Editing a nanobody against a NIPSNAP domain protein

The target, a NIPSNAP domain-containing protein from the Terrabacteria group: MKVFHGTTWNVKPDRMGDFIKYCAKAAELHKSLGAEDVRLMSTIAGGPQTQFMYVMVVESEEAFGSLMKTLNNSAEWSALNKEFFADPCGEVVNASLRQDIFS

The starting binder, a nanobody: QVQLVETGGGSVQAGDSLTLSCAASERTLSSLDLGWYRQVPGKEREPVAALMSLTGQRNYADSVEGRFTISRDNAKNTMYLRMSSLKPEDTAVYYCAAGQASIIFPSFDYWGQGTQVTVSS

Co-folded model of the target and the binder:
């Protein structure tokens, strides 16, 4: 079954461009390392306009575990996290790991 | 509710080592992203170290990389900051932090009260 890791963020209103830029780099890296798909979604309605959701899709729980291990050893991922950690542009509101029952 | 309590702060000489501890009261730290921050009076709180719970990756500020190590002891429900080769510039109040695990970037919901570290030349 496919696995969905979702992270919901509250982003500083004047830093949304920075957040999108970091997420674009993260998405490209995650896909290159084995994620099936990555989506960054903004809020149209039903919540704050500064709230975003980053979703990573992986083909199985086993593939998710392998990706976490690969990310731990990735210098590029470490560098991106270090950049964000130095000057965060948002904060996590919620995170989840779910599987798609229909997949 | 997670309550975090720092211990191990104090006064040391330049070049010394010091280990800070941060114990959690009710919730296990094993499922949380962990961090250490520091603050010099009159300046904003700055990140020092983070441990990403899902990947196991550790991140450090440039000023401390190679000298400081973040770690966790799940049996004791405690995180640590091992500080070596201390410099006067490391003088600050140190805060531990914890938050919901994320694969993108660390974020922190729970904070300790802080512990003073003073490094004399």

Residues are numbered sequentially along each chain, without an antibody numbering scheme. The site spans the target's strands, which supply His5, Trp9, Tyr54 and Val92, and its helices, which supply Tyr22 and the stretch from Met68 to Ala86. The binder's CDR3 loop reaches both, while CDR2 and part of the framework lie mainly against the helices. All structures and outcomes here come from computer prediction, and none is measured.

The first design makes the edit Thr55→Arg in CDR2, where threonine rests against target Met68 and Leu71. Assuming the binder acquires this edit, the complex is predicted to be less stable. The variant cannot be placed reliably on the target, so its contacts are unknown. A long, charged side chain may fit poorly beside these nonpolar residues. Thr55 stays.

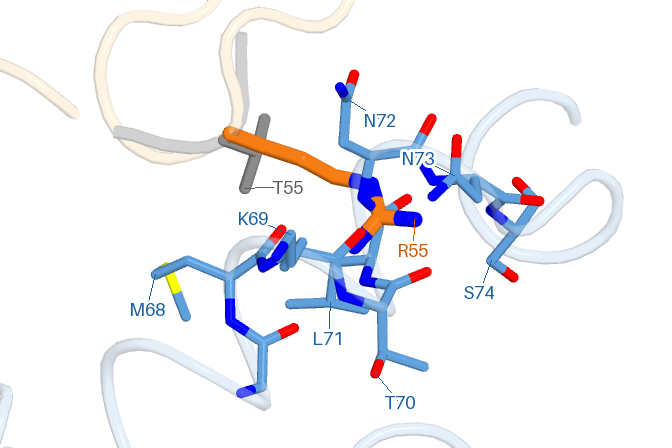
Thr55→Arg overlaid on the earlier design's pose near target Met68, Leu71 and Asn72, with the old side chain gray, the new one orange and target residues blue. These views use one predicted model apiece and draw its polar contacts as dashes; the text follows the consensus of the predictions, so the two can differ.

Asp109→Asn alters a CDR3 residue that only grazes target Val92. As far as predicted binding goes, the edit is beneficial. Asparagine lightly touches target Glu91 and Val92, and removing a negative charge near the glutamate plausibly relieves repulsion. This variant becomes the working design, the base for further edits.

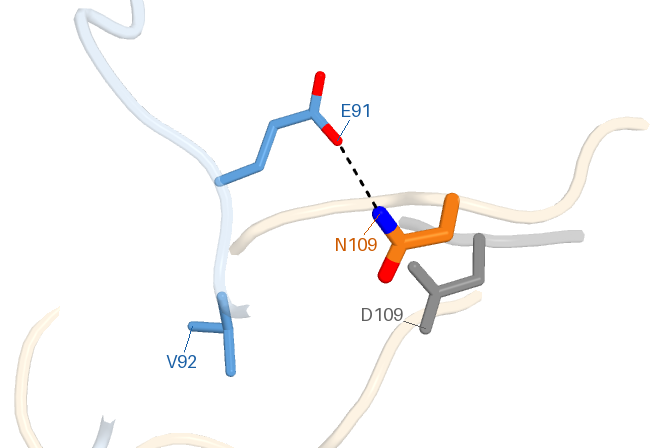
Asp109→Asn beside target Glu91 and Val92.

Ser102→Ala removes a CDR3 hydroxyl at the fringe of target Thr7, Trp9 and Val92. For this variant, predicted binding persists essentially unchanged. Alanine brushes target His5, Thr7 and Trp9, and binder Phe105 gains contact with target Cys23. The hydroxyl seems to contribute little, and the edit is not kept.

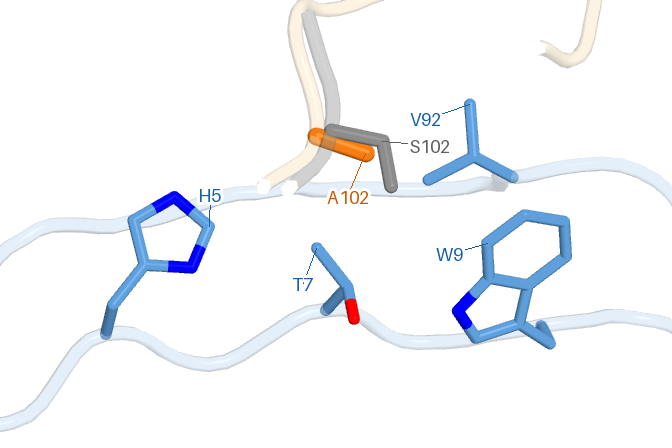
Ser102→Ala with target His5, Thr7, Trp9 and Val92.

Ile104→Leu reshapes a CDR3 residue that lies against target Trp9, Tyr54 and Trp77 and hydrogen-bonds through its backbone to target Asn81. With this edit, the complex is expected to be more stable. Leucine retains only the Trp9 and Tyr54 contacts, and binder Gln57 also loses touch with target Trp77. The contacts do not explain the gain, though branching farther from the backbone may suit this aromatic pocket. Leu104 joins Asn109 in the working design.

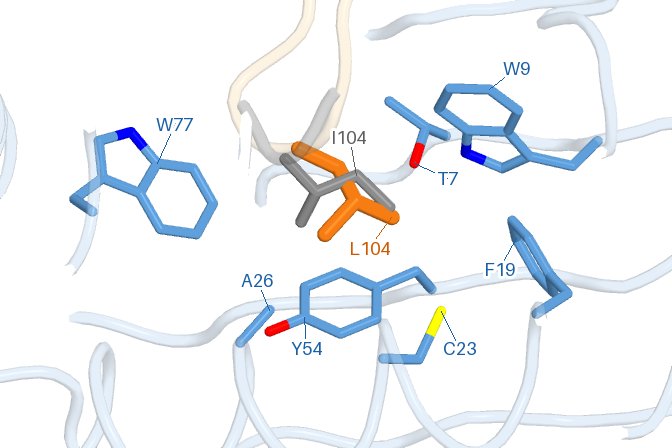
Ile104→Leu among target Trp9, Tyr54 and Trp77.

Next door, Ile103→Val shortens a side chain that sits on target His5, Met56 and Met68. In terms of modelled binding, the edit is neutral. Valine holds all three contacts and adds target Phe64, so isoleucine's extra carbon appears dispensable. The working design keeps Ile103.

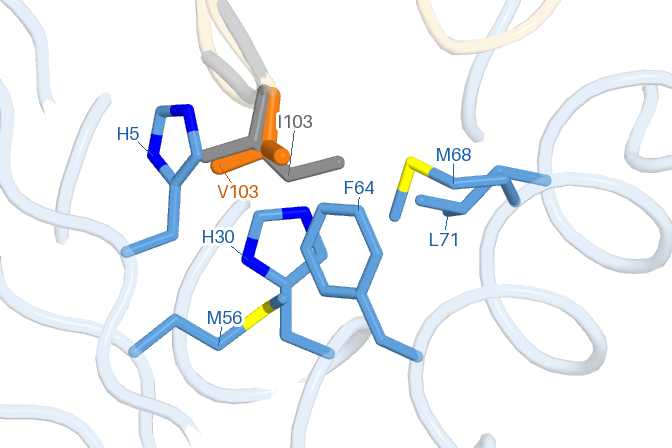
Ile103→Val with target His5, Met56, Phe64 and Met68.

Leu54→Met changes a CDR2 residue that, in the working design, just skims target His5, Phe64 and Met68. The variant is predicted to bind about as well as before. Methionine settles more closely on His5 and Phe64. Elsewhere, binder Asn59 hydrogen-bonds to target Ser78, and binder Gln100 presses on target Ala95. These additions bring no evident benefit, and Leu54 remains.

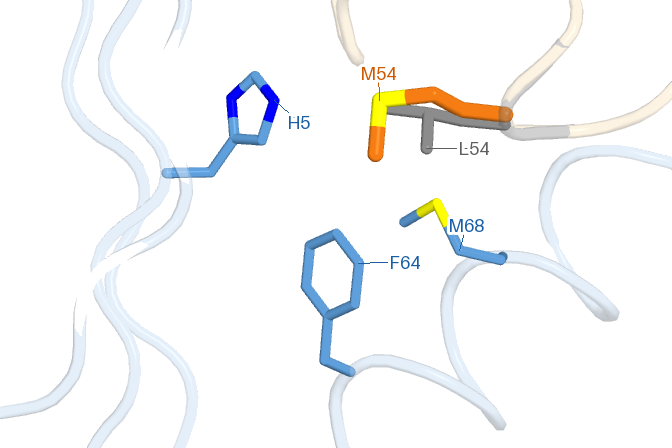
Leu54→Met near target His5, Phe64 and Met68.

Phe105→Gln replaces a CDR3 ring nestled among target Trp9, Tyr22, Leu80 and Phe84. Once the binder carries this edit, the modelled complex is far less stable. Glutamine keeps only Trp9 and Phe84. Binder Leu104 now reaches target Tyr22, but binder Pro47 and Pro106 lose target Ala86 and Phe85, respectively. A polar amide probably cannot replace a broad, nonpolar ring in this hydrophobic cluster. Phe105 is retained.

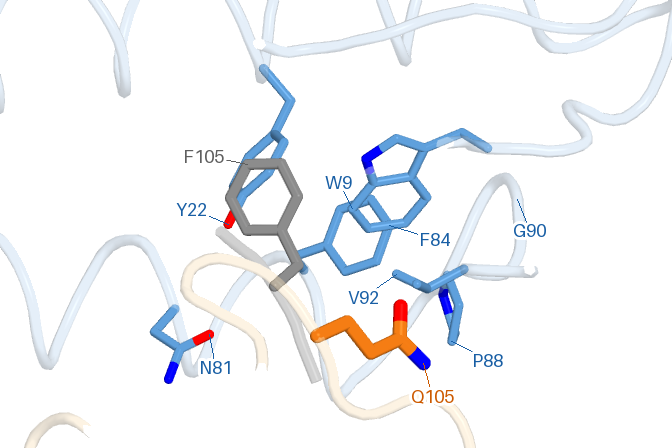
Phe105→Gln with target Trp9, Tyr22 and Phe84.

Pro106→Gln alters the following residue, which leans on target Phe85. For predicted binding, this edit is neutral. Glutamine leans on the same ring, suggesting that the contact does not depend on proline's rigid shape. The edit is set aside.

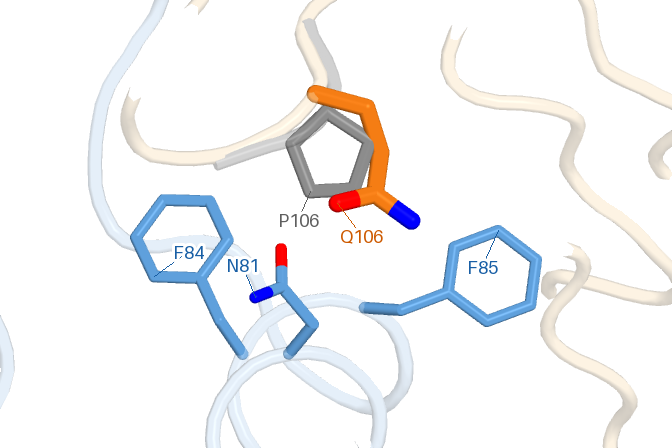
Pro106→Gln beside target Asn81, Phe84 and Phe85.

Ala50→Pro, in CDR2, changes another residue that meets target Phe85. For this variant, binding is expected to deteriorate. Proline still meets Phe85, and binder Asn59 gains a hydrogen bond to target Ser78, so the contacts leave the loss unexplained. Proline restricts the backbone and lacks an amide hydrogen, which could strain the binder here. Ala50 stays.

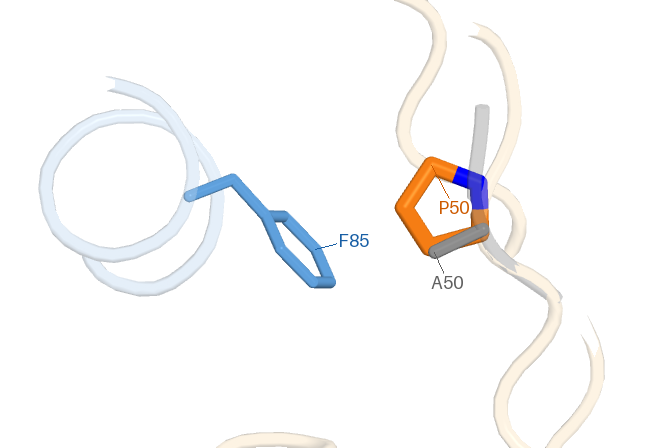
Ala50→Pro against target Phe85.

Ile103→Leu returns to the residue on target His5, Met56 and Met68. Assuming the binder takes this edit, the predicted complex is less stable. Leucine touches the same residues as valine did, including target Phe64, but binder Thr55 loses contact with target Leu71. Isoleucine and valine both branch at the beta carbon, and that shape may fit here without disturbing CDR2. The edit is dropped.

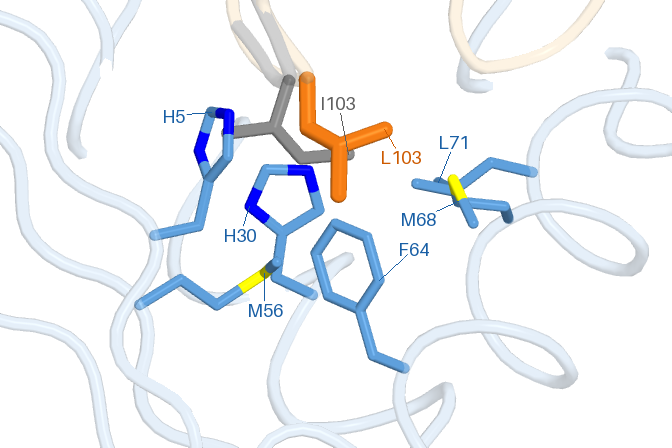
Ile103→Leu with target His5, Met56, Phe64, Met68 and Leu71.

Leu104→Ala trims the side chain lodged against target Trp9 and Tyr54. As far as computed binding goes, the edit is detrimental. Alanine reaches Trp9 but not Tyr54, and a hydrogen bond gained between binder Gln57 and target Asn81 does not compensate. A lone methyl group likely leaves the pocket underfilled. Leu104 remains.

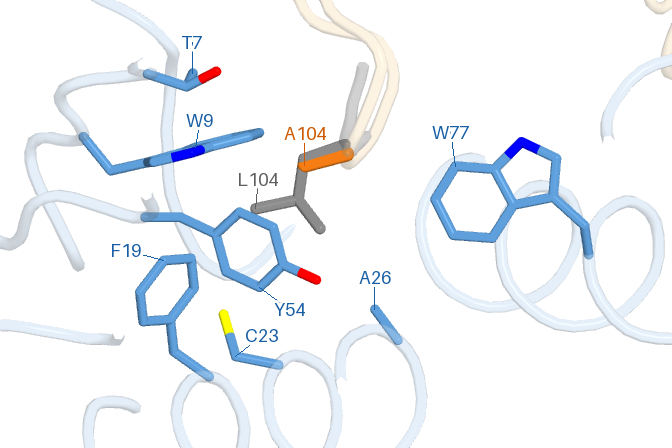
Leu104→Ala among target Trp9, Tyr54 and Trp77.

Thr55→Leu revisits CDR2, where threonine now touches target Leu71 and Asn72 and hydrogen-bonds to Asn72 through its backbone. Predicted binding deteriorates for this variant. Leucine keeps the bond but lies against target Met68 instead. Binder Ile103 and Leu104 pick up target Phe64 and Trp77, respectively, while binder Gln100 loses its hydrogen bond to the backbone of target Ala95. As with arginine, added bulk may unsettle the fit. The working design is unchanged.

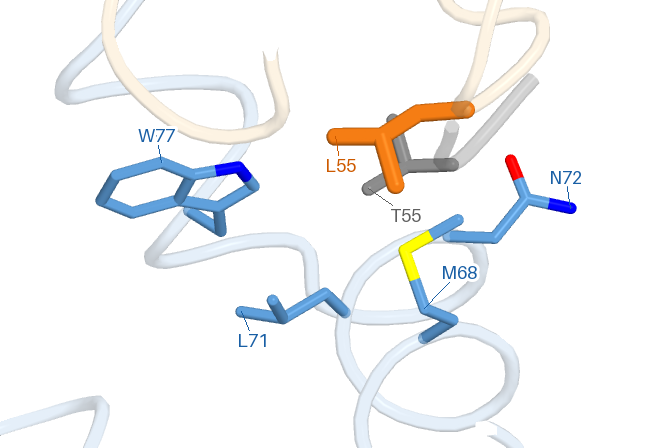
Thr55→Leu with target Met68, Leu71, Asn72 and Trp77.

Thr55→Asp puts a carboxylate in that same spot by target Leu71 and Asn72. With this edit, the complex is expected to be about as stable as before. Aspartate touches target Met68 and Leu71, preserves the backbone bond and hydrogen-bonds to target Trp77. Binder Gln57 gains bonds to the backbone of target Asn72 and Ser74, and binder Ile103 reaches target Tyr54. Together, the variants suggest that position 55 suits a short, polar side chain. Thr55 is kept.

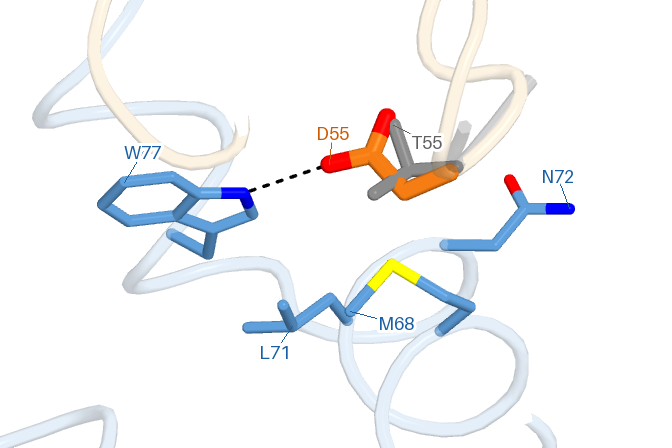
Thr55→Asp with target Met68, Leu71, Asn72 and Trp77.

Gly56→Arg adds a long side chain to a CDR2 residue in slight contact with target Asn72. As regards predicted binding, the edit is neutral. Arginine makes equally little contact and may point into solvent. Binder Thr55 loses its contact and backbone bond with Asn72, at no apparent cost. The edit is not adopted.

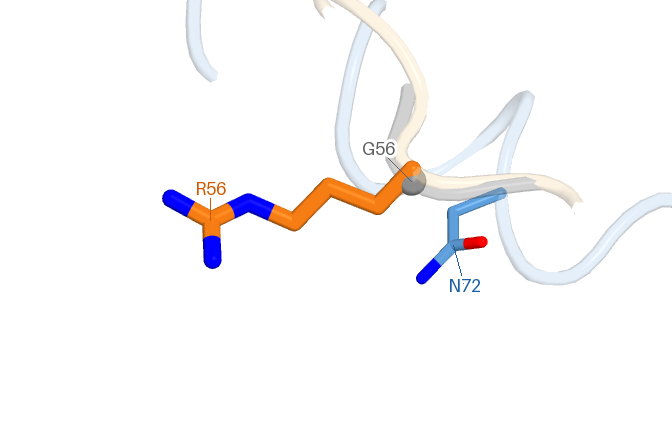
Gly56→Arg near target Asn72.

Leu104→Tyr introduces an aromatic ring where leucine meets target Trp9 and Tyr54. For this variant, predicted binding deteriorates sharply. No trustworthy arrangement of the complex emerges, so there are no contacts to compare. Tyrosine is probably too large or too polar for a pocket that alanine seems to underfill. Leu104 stays.

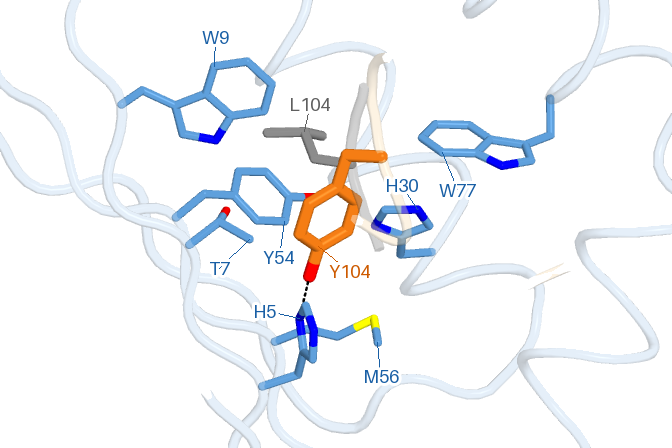
Leu104→Tyr among target Trp9, His30, Tyr54, Met56 and Trp77.

Asn109→Leu replaces an amide that, in the current working design, hydrogen-bonds to the backbone of target Val92. If the binder acquires this edit, the complex is predicted to be less stable. Leucine only grazes target Glu91 and Val92. Losing aspartate's charge is therefore probably not the whole story, since only asparagine's side chain is both neutral and able to donate a hydrogen bond. Asn109 is retained.

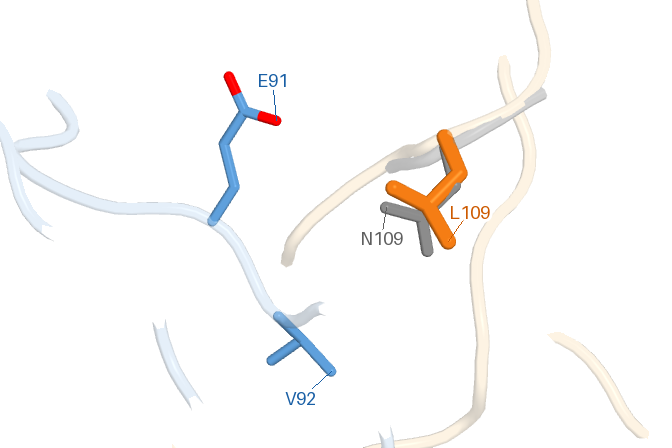
Asn109→Leu beside target Glu91 and Val92.

Gln57→Leu changes a CDR2 residue that touches target Asn72 and Ser78 and hydrogen-bonds to the backbone of target Leu71. As far as modelled binding goes, the edit is beneficial. Leucine gives up that bond, bonds to Asn72 through its own backbone and lies against target Ser78 and Asn81. Snug packing on the helix may be worth more than a polar bond that competes with water. Leu57 enters the working design.

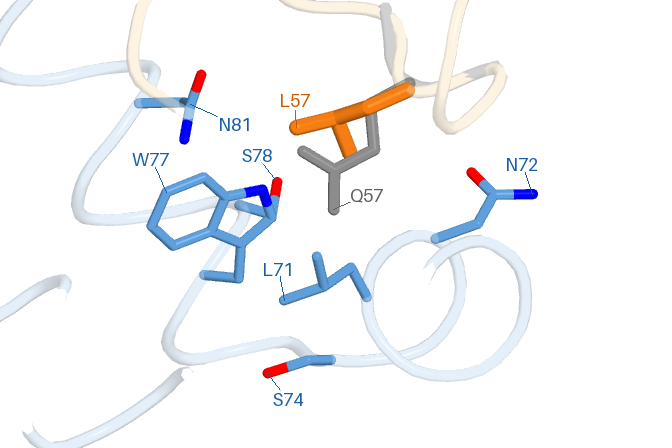
Gln57→Leu with target Leu71, Asn72, Ser78 and Asn81.

The best design overall carries Asp109→Asn, Ile104→Leu and Gln57→Leu. It is predicted to bind far better than the starting binder, although confidence in its modelled interface is only moderate.

Its sequence: QVQLVETGGGSVQAGDSLTLSCAASERTLSSLDLGWYRQVPGKEREPVAALMSLTGLRNYADSVEGRFTISRDNAKNTMYLRMSSLKPEDTAVYYCAAGQASILFPSFNYWGQGTQVTVSS

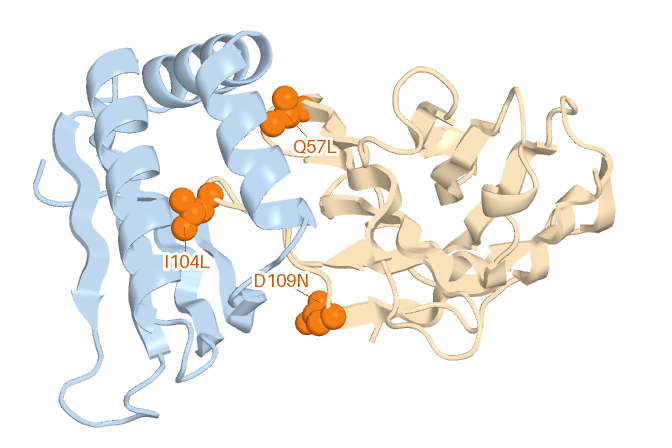
The whole final complex, with the target pale blue, the binder pale orange and the side chains that differ from the start shown as orange spheres.

Against this target, the predictions favor a closely fitted hydrophobic core in CDR3. Position 103 takes a beta-branched residue against target His5, Met56 and Met68, position 104 a leucine against target Trp9 and Tyr54, and position 105 a phenylalanine among target Trp9, Tyr22, Leu80 and Phe84. Around this core they favor a neutral amide at 109 near target Glu91 and Val92, a short, polar residue at 55, and leucine at 57 along target Ser78 and Asn81. Binder positions 54, 56, 102 and 106 each tolerate the one substitution tried. The salt bridges from binder Asp62 and Glu65 to target Lys82 appear in both the starting and final models, but their worth is untested.

The predictions disfavor glutamine at 105 and tyrosine at 104 most strongly. They also count against alanine at 104, leucine at 103 or 109, arginine or leucine at 55, and proline at 50. Added contacts alone are a poor guide here, and a side chain's size, branching and polarity appear to matter more.